# Mutating a minibinder against a DUF1330 domain-containing protein

The target is a DUF1330 domain-containing protein from Pseudomonadota, possibly a single domain of it: MAGPKEINDELIAGLPDTGPVVMVNLLRLRDRAAYKRYSELTMPLIKARGGTVLWAGNGEAVAFGDAEADRWDYVVLVRYPSRAAFLDMMRSPEYAAANVHREQAVAKHVILSSTETYSKMTQAR

The starting design is a minibinder of 85 residues: SFFFEGNENGKFTAAEVAEKIVELNRMKKEGKITQKEFDELADRLIKGLPPEQYDNLHFALQAYSVNSDDPDLIKSLEKLIKKLR

Structure prediction before any mutation:
């Protein structure tokens, strides 16, 4: 099994280098124990590529939107120094091994690549 | 002391427990508490957290470890993360 089938590698690789990116992870979880294994395996990979976990939290309820279609169980914001750093992780054999657990863990997983225009999270301190 | 003003079990969130553990490690590094005292106080904080919150604590400790360049803190957090598996 190669890396995740959901990766839009060519799309992300084709964007101009604009420096740091924040990857917005949105997850619907099916198996939290599998997610723990995935997280344990991927946290070192994030760190090795200069990644910083900016925020993580449980999705408790859809306060505005469609209560089921817009539901997410867990949210993680991770800053990488570049999109290339993120793609290097996603292409790695270590990530491919971790991805087995991700596929067991998630019913749906979206990663939105974003560039910061303002943040108290990254500028506080 | 602020660490034990909330000795009411279950009063701290997992995020607050993680923050207190990081502060305990800073105190240990500064010589204000020993390694044994760190272990005992951290265990007390974890035990005060409802067991259904242990996954949240596990993720919080992982995030602090990823974000840190301090090898002492990383070692302390990894030990606790293993206990929460």
């Amino acid at each position: 099994m190669a890396g995740p089938k959901e990766i839009n590698d060519e799309l992300i690789a084709g964007l101009p280098d604009t420096g740091p990116v924040v990857m917005v992870n949105l997850l619907r979880l099916r198996d939290r124990a599998a997610y723990k294994r995935y997280s344990e395996l991927t946290m070192p990979l994030i760190k090795a590529r200069g990644g910083t976990v900016l925020w993580a939290g449980n999705g408790e309820a859809v306060a505005f939107g469609d209560a089921e279609a817009d539901r997410w169980d867990y949210v993680v914001l991770v800053r990488y120094p570049s999109r290339a750093a993120f793609l290097d992780m996603m292409r790695s054999p270590e990530y491919a091994a971790a991805n087995v657990h991700r596929e067991q863990a998630v019913a749906k997983h979206v990663i939105l690549s974003s560039t910061e225009t303002y943040s108290k999270m990254t500028q506080a301190r | 002391s602020f660490f034990f003003e909330g000795n009411e079990n279950g009063k701290f969130t997992a995020a607050e427990v993680a923050e207190k553990i990081v502060e305990l490690n800073r105190m240990k590094k500064e010589g204000k508490i020993t390694q044994k005292e760190f272990d005992e106080l951290a265990d007390r904080l974890i035990k005060g957290l409802p067991p259904e919150q242990y996954d949240n604590l596990h993720f919080a400790l992982q995030a602090y470890s990823v974000n840190s360049d301090d090898p002492d803190l990383i070692k302390s957090l990894e030990k606790l993360i293993k206990k929460l598996r």

The site on the target has a helical part, which presents R32, Y35, K36, S39, E40, M43, P44, I46 and K47, and a neighboring set of strands bearing T52, V53, N58 and Y74. The binder lays its fourth helix along this mixed charged and hydrophobic surface, while its C-terminal residues reach the target's K36 and E40.

All structures and binding effects described here come from computation rather than experiment. Each round mutates the current lead, the best design so far, and is judged against it.

## Round 1: Q to E at position 62, A to L at position 63

In the binder's fourth helix, Q62 rests on the target's M43 and A63 on its V53. With both mutated, predicted affinity falls, and the starting design remains the lead. The variant has no reliable bound structure, so the new charge, the added bulk or both could be responsible.

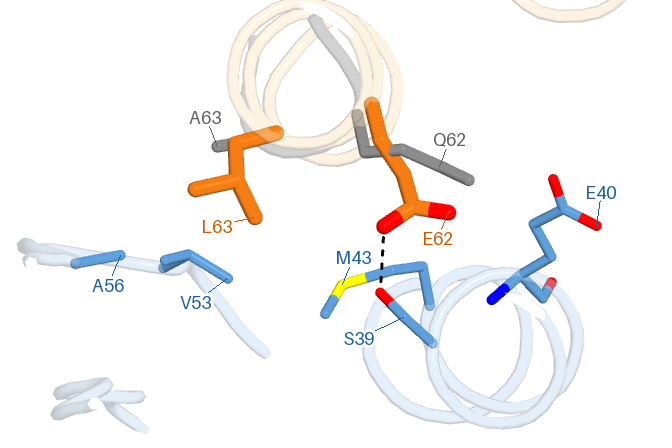
Q to E at position 62 and A to L at position 63 near target M43 and V53, with old side chains gray, new ones orange and target residues blue. Only one of the repeated predictions is pictured each time, with dashes for its possible hydrogen bonds; the description keeps to bonds found in a majority of the models.

## Round 2: T to S at position 34

The binder's T34 lies in a loop and has no lasting contact with the target. The serine variant ranks about the same and is not kept. S34 also stays clear of the target, which probably explains why losing a methyl group matters little.

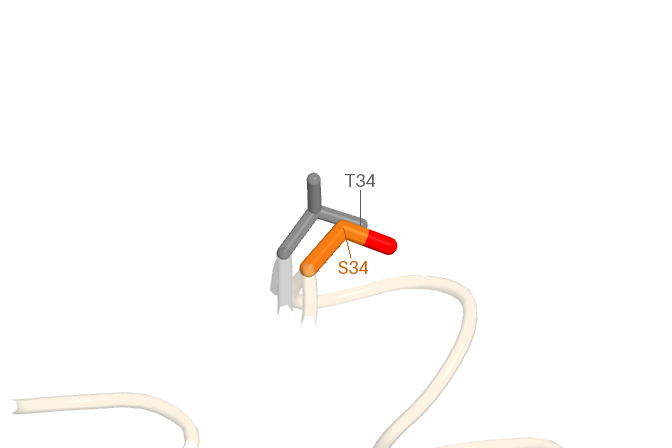
T to S at position 34, with no target residue near enough to draw.

## Round 3: N to S at position 56, F to M at position 59

On the fourth helix, N56 hydrogen-bonds to the target's N58, and F59 nestles against its Y35, K36, S39 and Y74. The double mutant is predicted to bind more weakly and is dropped. Its placement is uncertain. Serine may be too short for the hydrogen bond, and methionine may replace a flat ring poorly, but the effects cannot be separated.

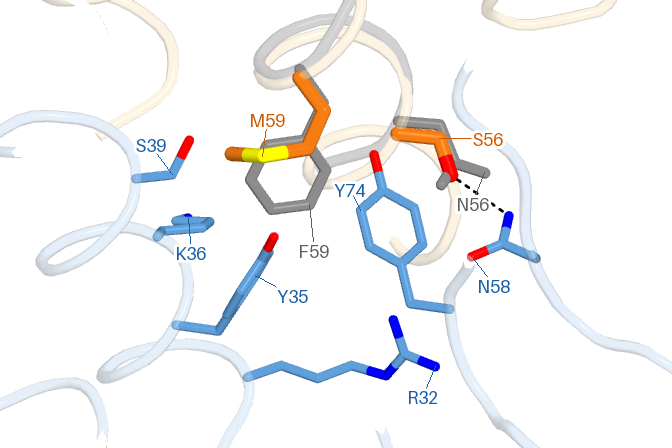
N to S at position 56 and F to M at position 59, with target Y35, K36, N58 and Y74.

## Round 4: N to L at position 56

Here the binder's N56, partner of the target's N58, changes alone. Predicted affinity falls sharply, so asparagine stays. No convincing complex emerges. Leucine is similar in size but its side chain cannot form hydrogen bonds, which suggests that the polar amide is what matters.

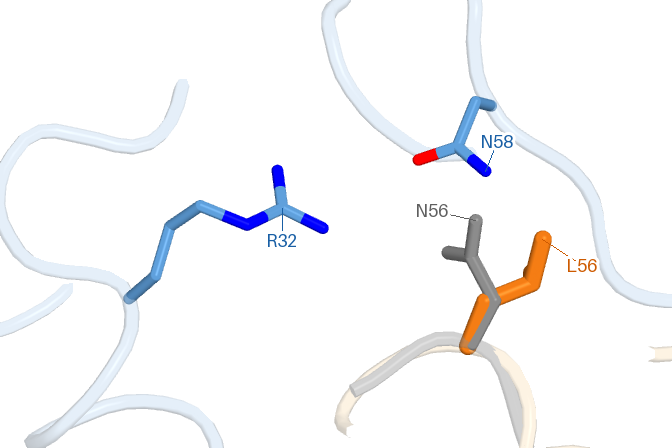
N to L at position 56, overlaid on the lead's pose beside target R32 and N58.

## Round 5: D to Q at position 55

D55, early in the binder's fourth helix, forms a salt bridge with the target's K36. By the model, the glutamine variant is far less likely to bind, and it is discarded. It cannot be placed with confidence. Plausibly, the neutral amide gives up the charge attraction and offers little in exchange.

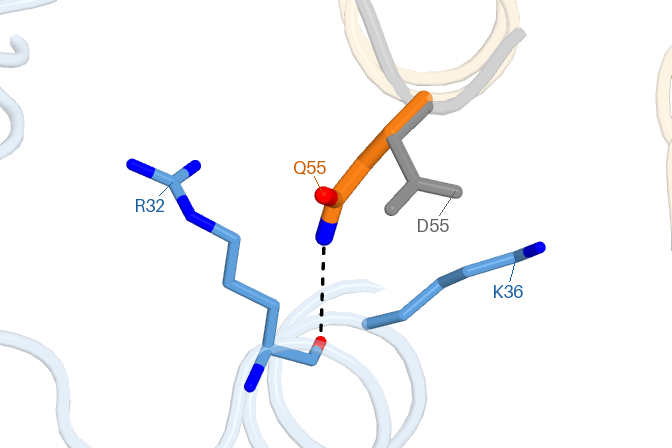
D to Q at position 55, beside target R32 and K36.

## Round 6: N to T at position 67

At the other end of that helix, N67 hydrogen-bonds to the backbone of the target's V53. The mutant ranks far worse, leaving the lead unchanged. Its binding geometry is unresolved, but the shorter, branched threonine may fail to reach the strand, whose backbone has little freedom to move toward it.

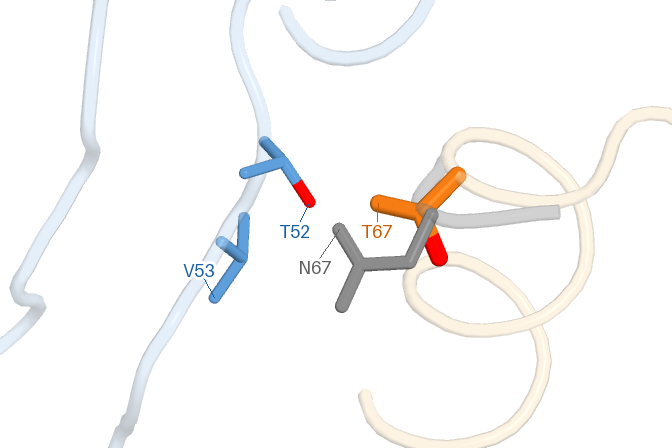
N to T at position 67, next to target T52 and V53.

## Round 7: F to L at position 3, S to W at position 65

F3, in the binder's first helix, makes no persistent target contact, while S65, in the fourth, has a backbone hydrogen bond to the target's K47. Predicted affinity rises greatly, and the double mutant becomes the current lead.

W65 keeps the backbone bond and spreads over the target's M43, P44 and K47, and the binder's V66 gains its own backbone bond to K47. A broad indole ring suits the nonpolar surface formed by methionine, proline and the stem of lysine. Since L3 remains away from the interface, tryptophan is the likelier contributor, although neither mutation is tested alone.

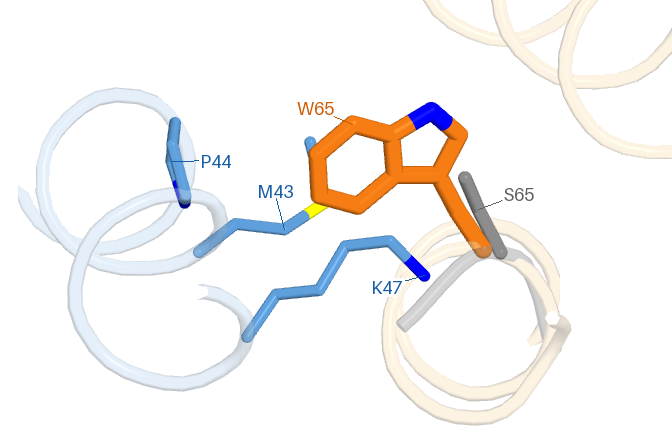
S to W at position 65, with target M43, P44 and K47.

## Round 8: V to Y at position 66, R to Y at position 85

The binder's V66 sits among the target's M43, K47 and V53, and its terminal R85 lies against the target's E40 in a salt bridge. The predicted effect is strongly negative, and neither tyrosine is kept. The model finds no dependable pose. A large ring may overfill the valine's niche, and the loss of arginine's charge may also count.

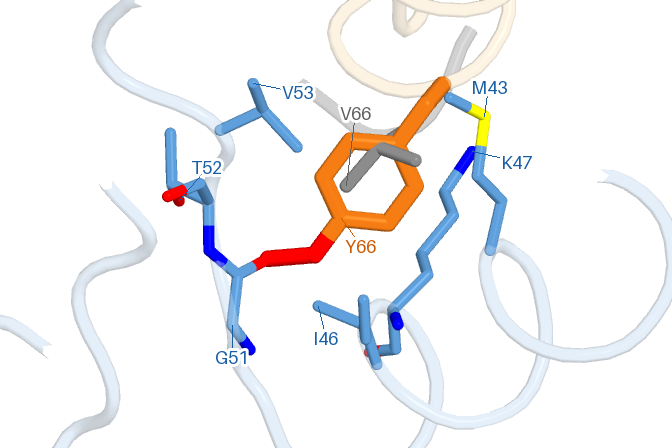
V to Y at position 66, among target M43, I46, K47 and V53.

## Round 9: D to W at position 55, W to Y at position 65

In the current lead, D55 pairs with the target's K36, and W65 covers its M43, P44 and K47. Predicted affinity is essentially unchanged, so the lead stands.

W55 packs against the target's L29, R32, Y35, K36 and Y74 and hydrogen-bonds to the backbone of R32. Y65 retains P44 and K47 but loses M43. Unlike glutamine in round 5, tryptophan may repay the lost salt bridge with packing. The two mutations could each be neutral, or they could offset one another.

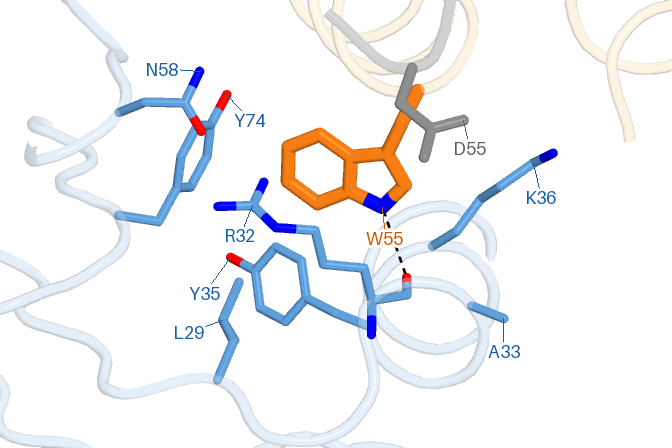
D to W at position 55, with target L29, R32, Y35, K36 and Y74.

## Round 10: A to L at position 63, I to V at position 74

The binder's A63 touches the target's V53, while I74, in the binder's fifth helix, only grazes the target's K47. This variant is predicted to bind much more weakly and is set aside. L63 reaches M43 as well as V53, and V74 still brushes K47, so the contacts do not explain the loss. Leucine may be too bulky for this close approach.

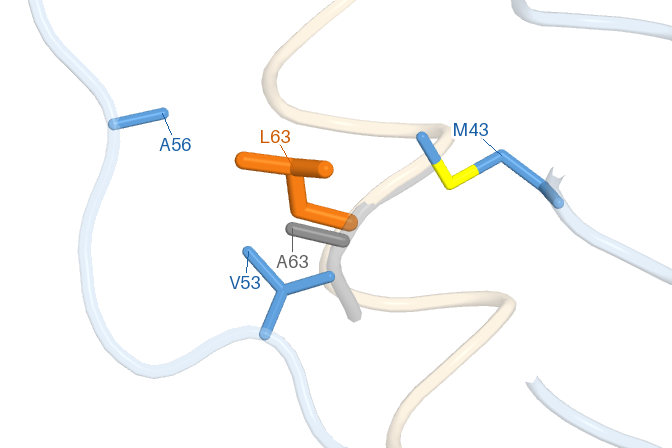
A to L at position 63, facing target M43, V53 and A56.

## Round 11: S to A at position 68

S68, in the loop after the binder's fourth helix, makes a backbone hydrogen bond to the target's K47. The predicted effect is neutral, and the lead keeps serine. A68 makes the same bond, suggesting that the hydroxyl is dispensable.

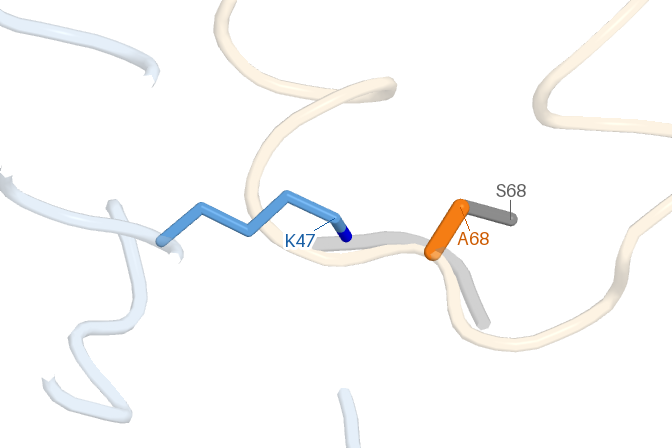
S to A at position 68, beside target K47.

## Round 12: F to W at position 59, A to I at position 63

In the current lead, F59 contacts the target's Y35, K36 and S39, and A63 meets its V53. The variant ranks worse and is not carried forward.

W59 keeps Y35 but exchanges K36 and S39 for the target's Y74 and V76. I63 still touches V53, whereas the binder's V66 no longer does. The larger side chains may shift the helix out of its snug fit, though their individual shares are unknown.

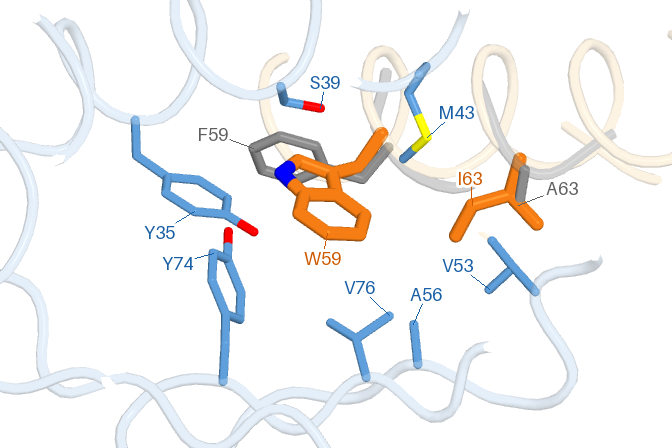
F to W at position 59 and A to I at position 63, with target Y35, V53, Y74 and V76.

## Round 13: N to Q at position 56, S to I at position 68

The binder's N56 hydrogen-bonds to the target's N58, and S68 has its backbone bond to the target's K47. Predicted affinity falls steeply, and both mutations are dropped. There is no trustworthy structure to inspect. Glutamine's extra methylene may misplace the amide, consistent with the earlier losses at position 56, but a bulky isoleucine in the loop could also contribute.

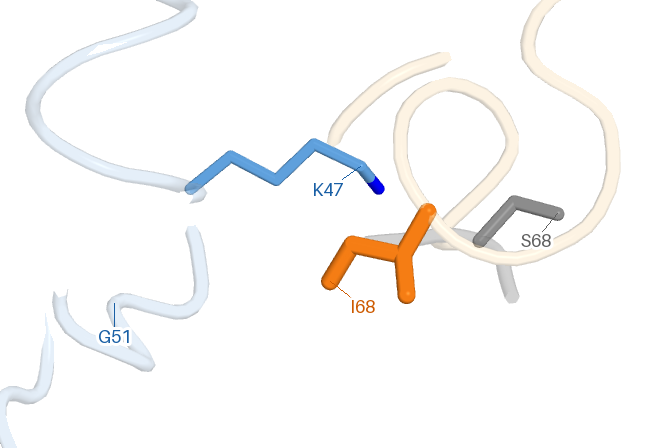
S to I at position 68, overlaid on the lead's pose near target K47 and G51.

## Round 14: F to R at position 59, R to I at position 85

The binder's F59 lies against the target's Y35, K36 and S39, and R85 pairs with the target's E40. The model rates the mutant less likely to bind, so the lead is retained.

R59 leans on the target's Y74 and hydrogen-bonds to its N58 and the backbone of G57. I85 only skims K36, and the binder's H58 loses its hold on E40. The new polar bonds apparently fail to make up for the lost aromatic packing and E40 contacts.

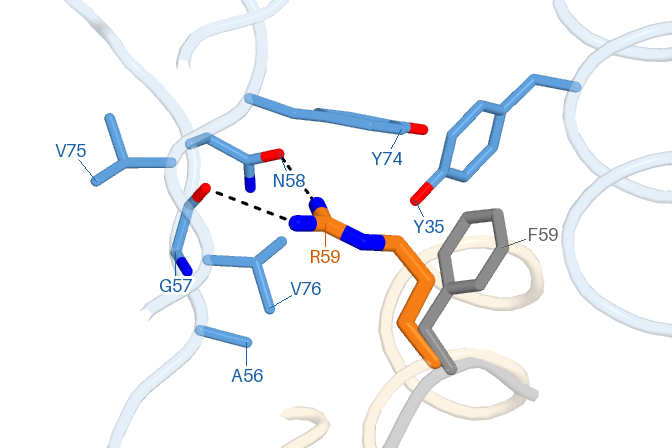
F to R at position 59, with target Y35, G57, N58 and Y74.

## Round 15: A to K at position 63

The binder's A63, whose methyl group meets the target's V53, now changes alone. The predicted effect is negative, and alanine stays. K63 touches V53 and hydrogen-bonds to the target's Y74, but the binder's V66 loses V53, as in round 12. Every variant with a larger residue here has ranked lower, suggesting that a small one lets the helix settle close to the strand.

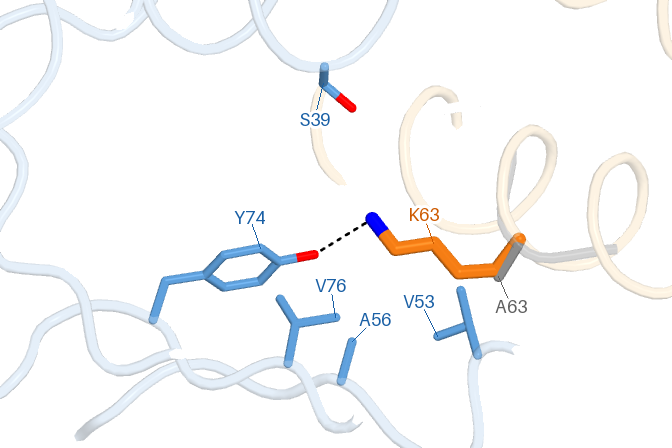
A to K at position 63, near target V53, A56 and Y74.

## Round 16: H to F at position 58

H58, in the binder's fourth helix, rests on the target's K36 and E40 and hydrogen-bonds to E40. The mutant is predicted to bind more tightly and becomes the current lead.

F58 preserves the packing without the hydrogen bond. Nearby, the binder's D55 gains a salt bridge to the target's R32, while F59 loses touch with the target's S39. A nonpolar ring may suit the hydrocarbon stems of lysine and glutamate, and it is easier to strip of water than histidine. The added salt bridge may help too.

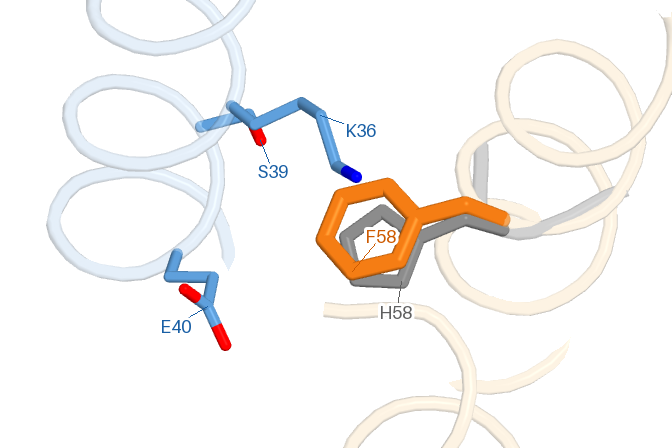
H to F at position 58, with target K36, S39 and E40.

## Round 17: F to D at position 58

The binder's F58 lies across the target's K36 and E40. With aspartate there, predicted affinity falls, so phenylalanine is kept.

D58 puts a negative charge close to E40. The binder's D55 loses its bridge to R32, and both D55 and F59 stop packing against K36, although F59 picks up the target's S39, M43 and A56. Repulsion and the missing ring probably outweigh those gains.

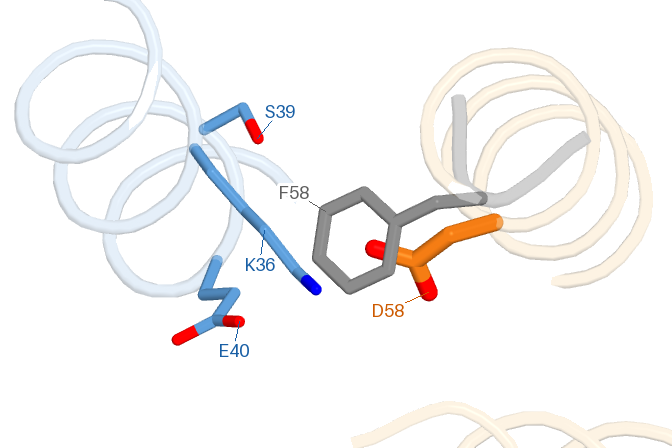
F to D at position 58, with target K36, S39 and E40.

## The resulting design

The best design overall is the lead from round 16: SFLFEGNENGKFTAAEVAEKIVELNRMKKEGKITQKEFDELADRLIKGLPPEQYDNLFFALQAYWVNSDDPDLIKSLEKLIKKLR

It carries F to L at position 3, H to F at position 58 and S to W at position 65. It ranks far better than the starting design, and its interface is predicted with confidence.

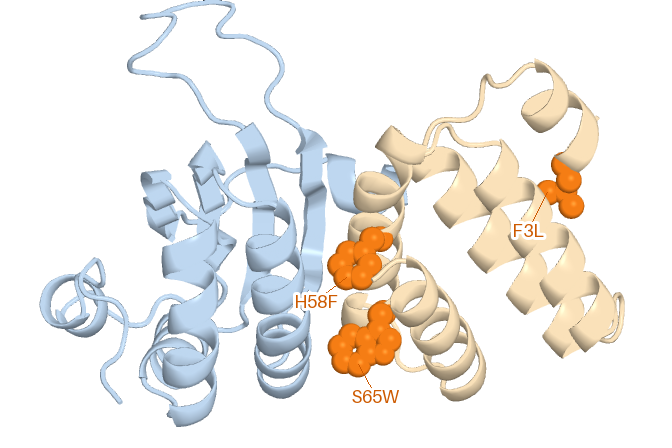
The whole final complex, with the target pale blue, the binder pale orange and side chains that differ from the start as orange spheres.

## What this target wants from a binder

The predictions favor a helix that presents aromatic rings to the target's helical face: F58 over K36 and E40, F59 against Y35, K36 and Y74, and W65 across M43, P44 and K47. Tyrosine may also serve at position 65. Facing the target's V53, they favor compact side chains, with alanine at binder position 63 and probably valine at 66.

Around this core, the model prefers asparagine at binder positions 56 and 67, for hydrogen bonds to the target's N58 and the backbone of V53. Position 55 suits aspartate, paired with the target's R32 and K36, though tryptophan's packing may substitute. The binder's R85 complements the target's E40, but its value is never tested alone.

The predictions argue against extra bulk at position 63, a negative charge at 58, glutamine at 55 and the replacements tried for N56, F59 and N67. They also caution that new contacts are no guarantee of gain when they disturb those already in place.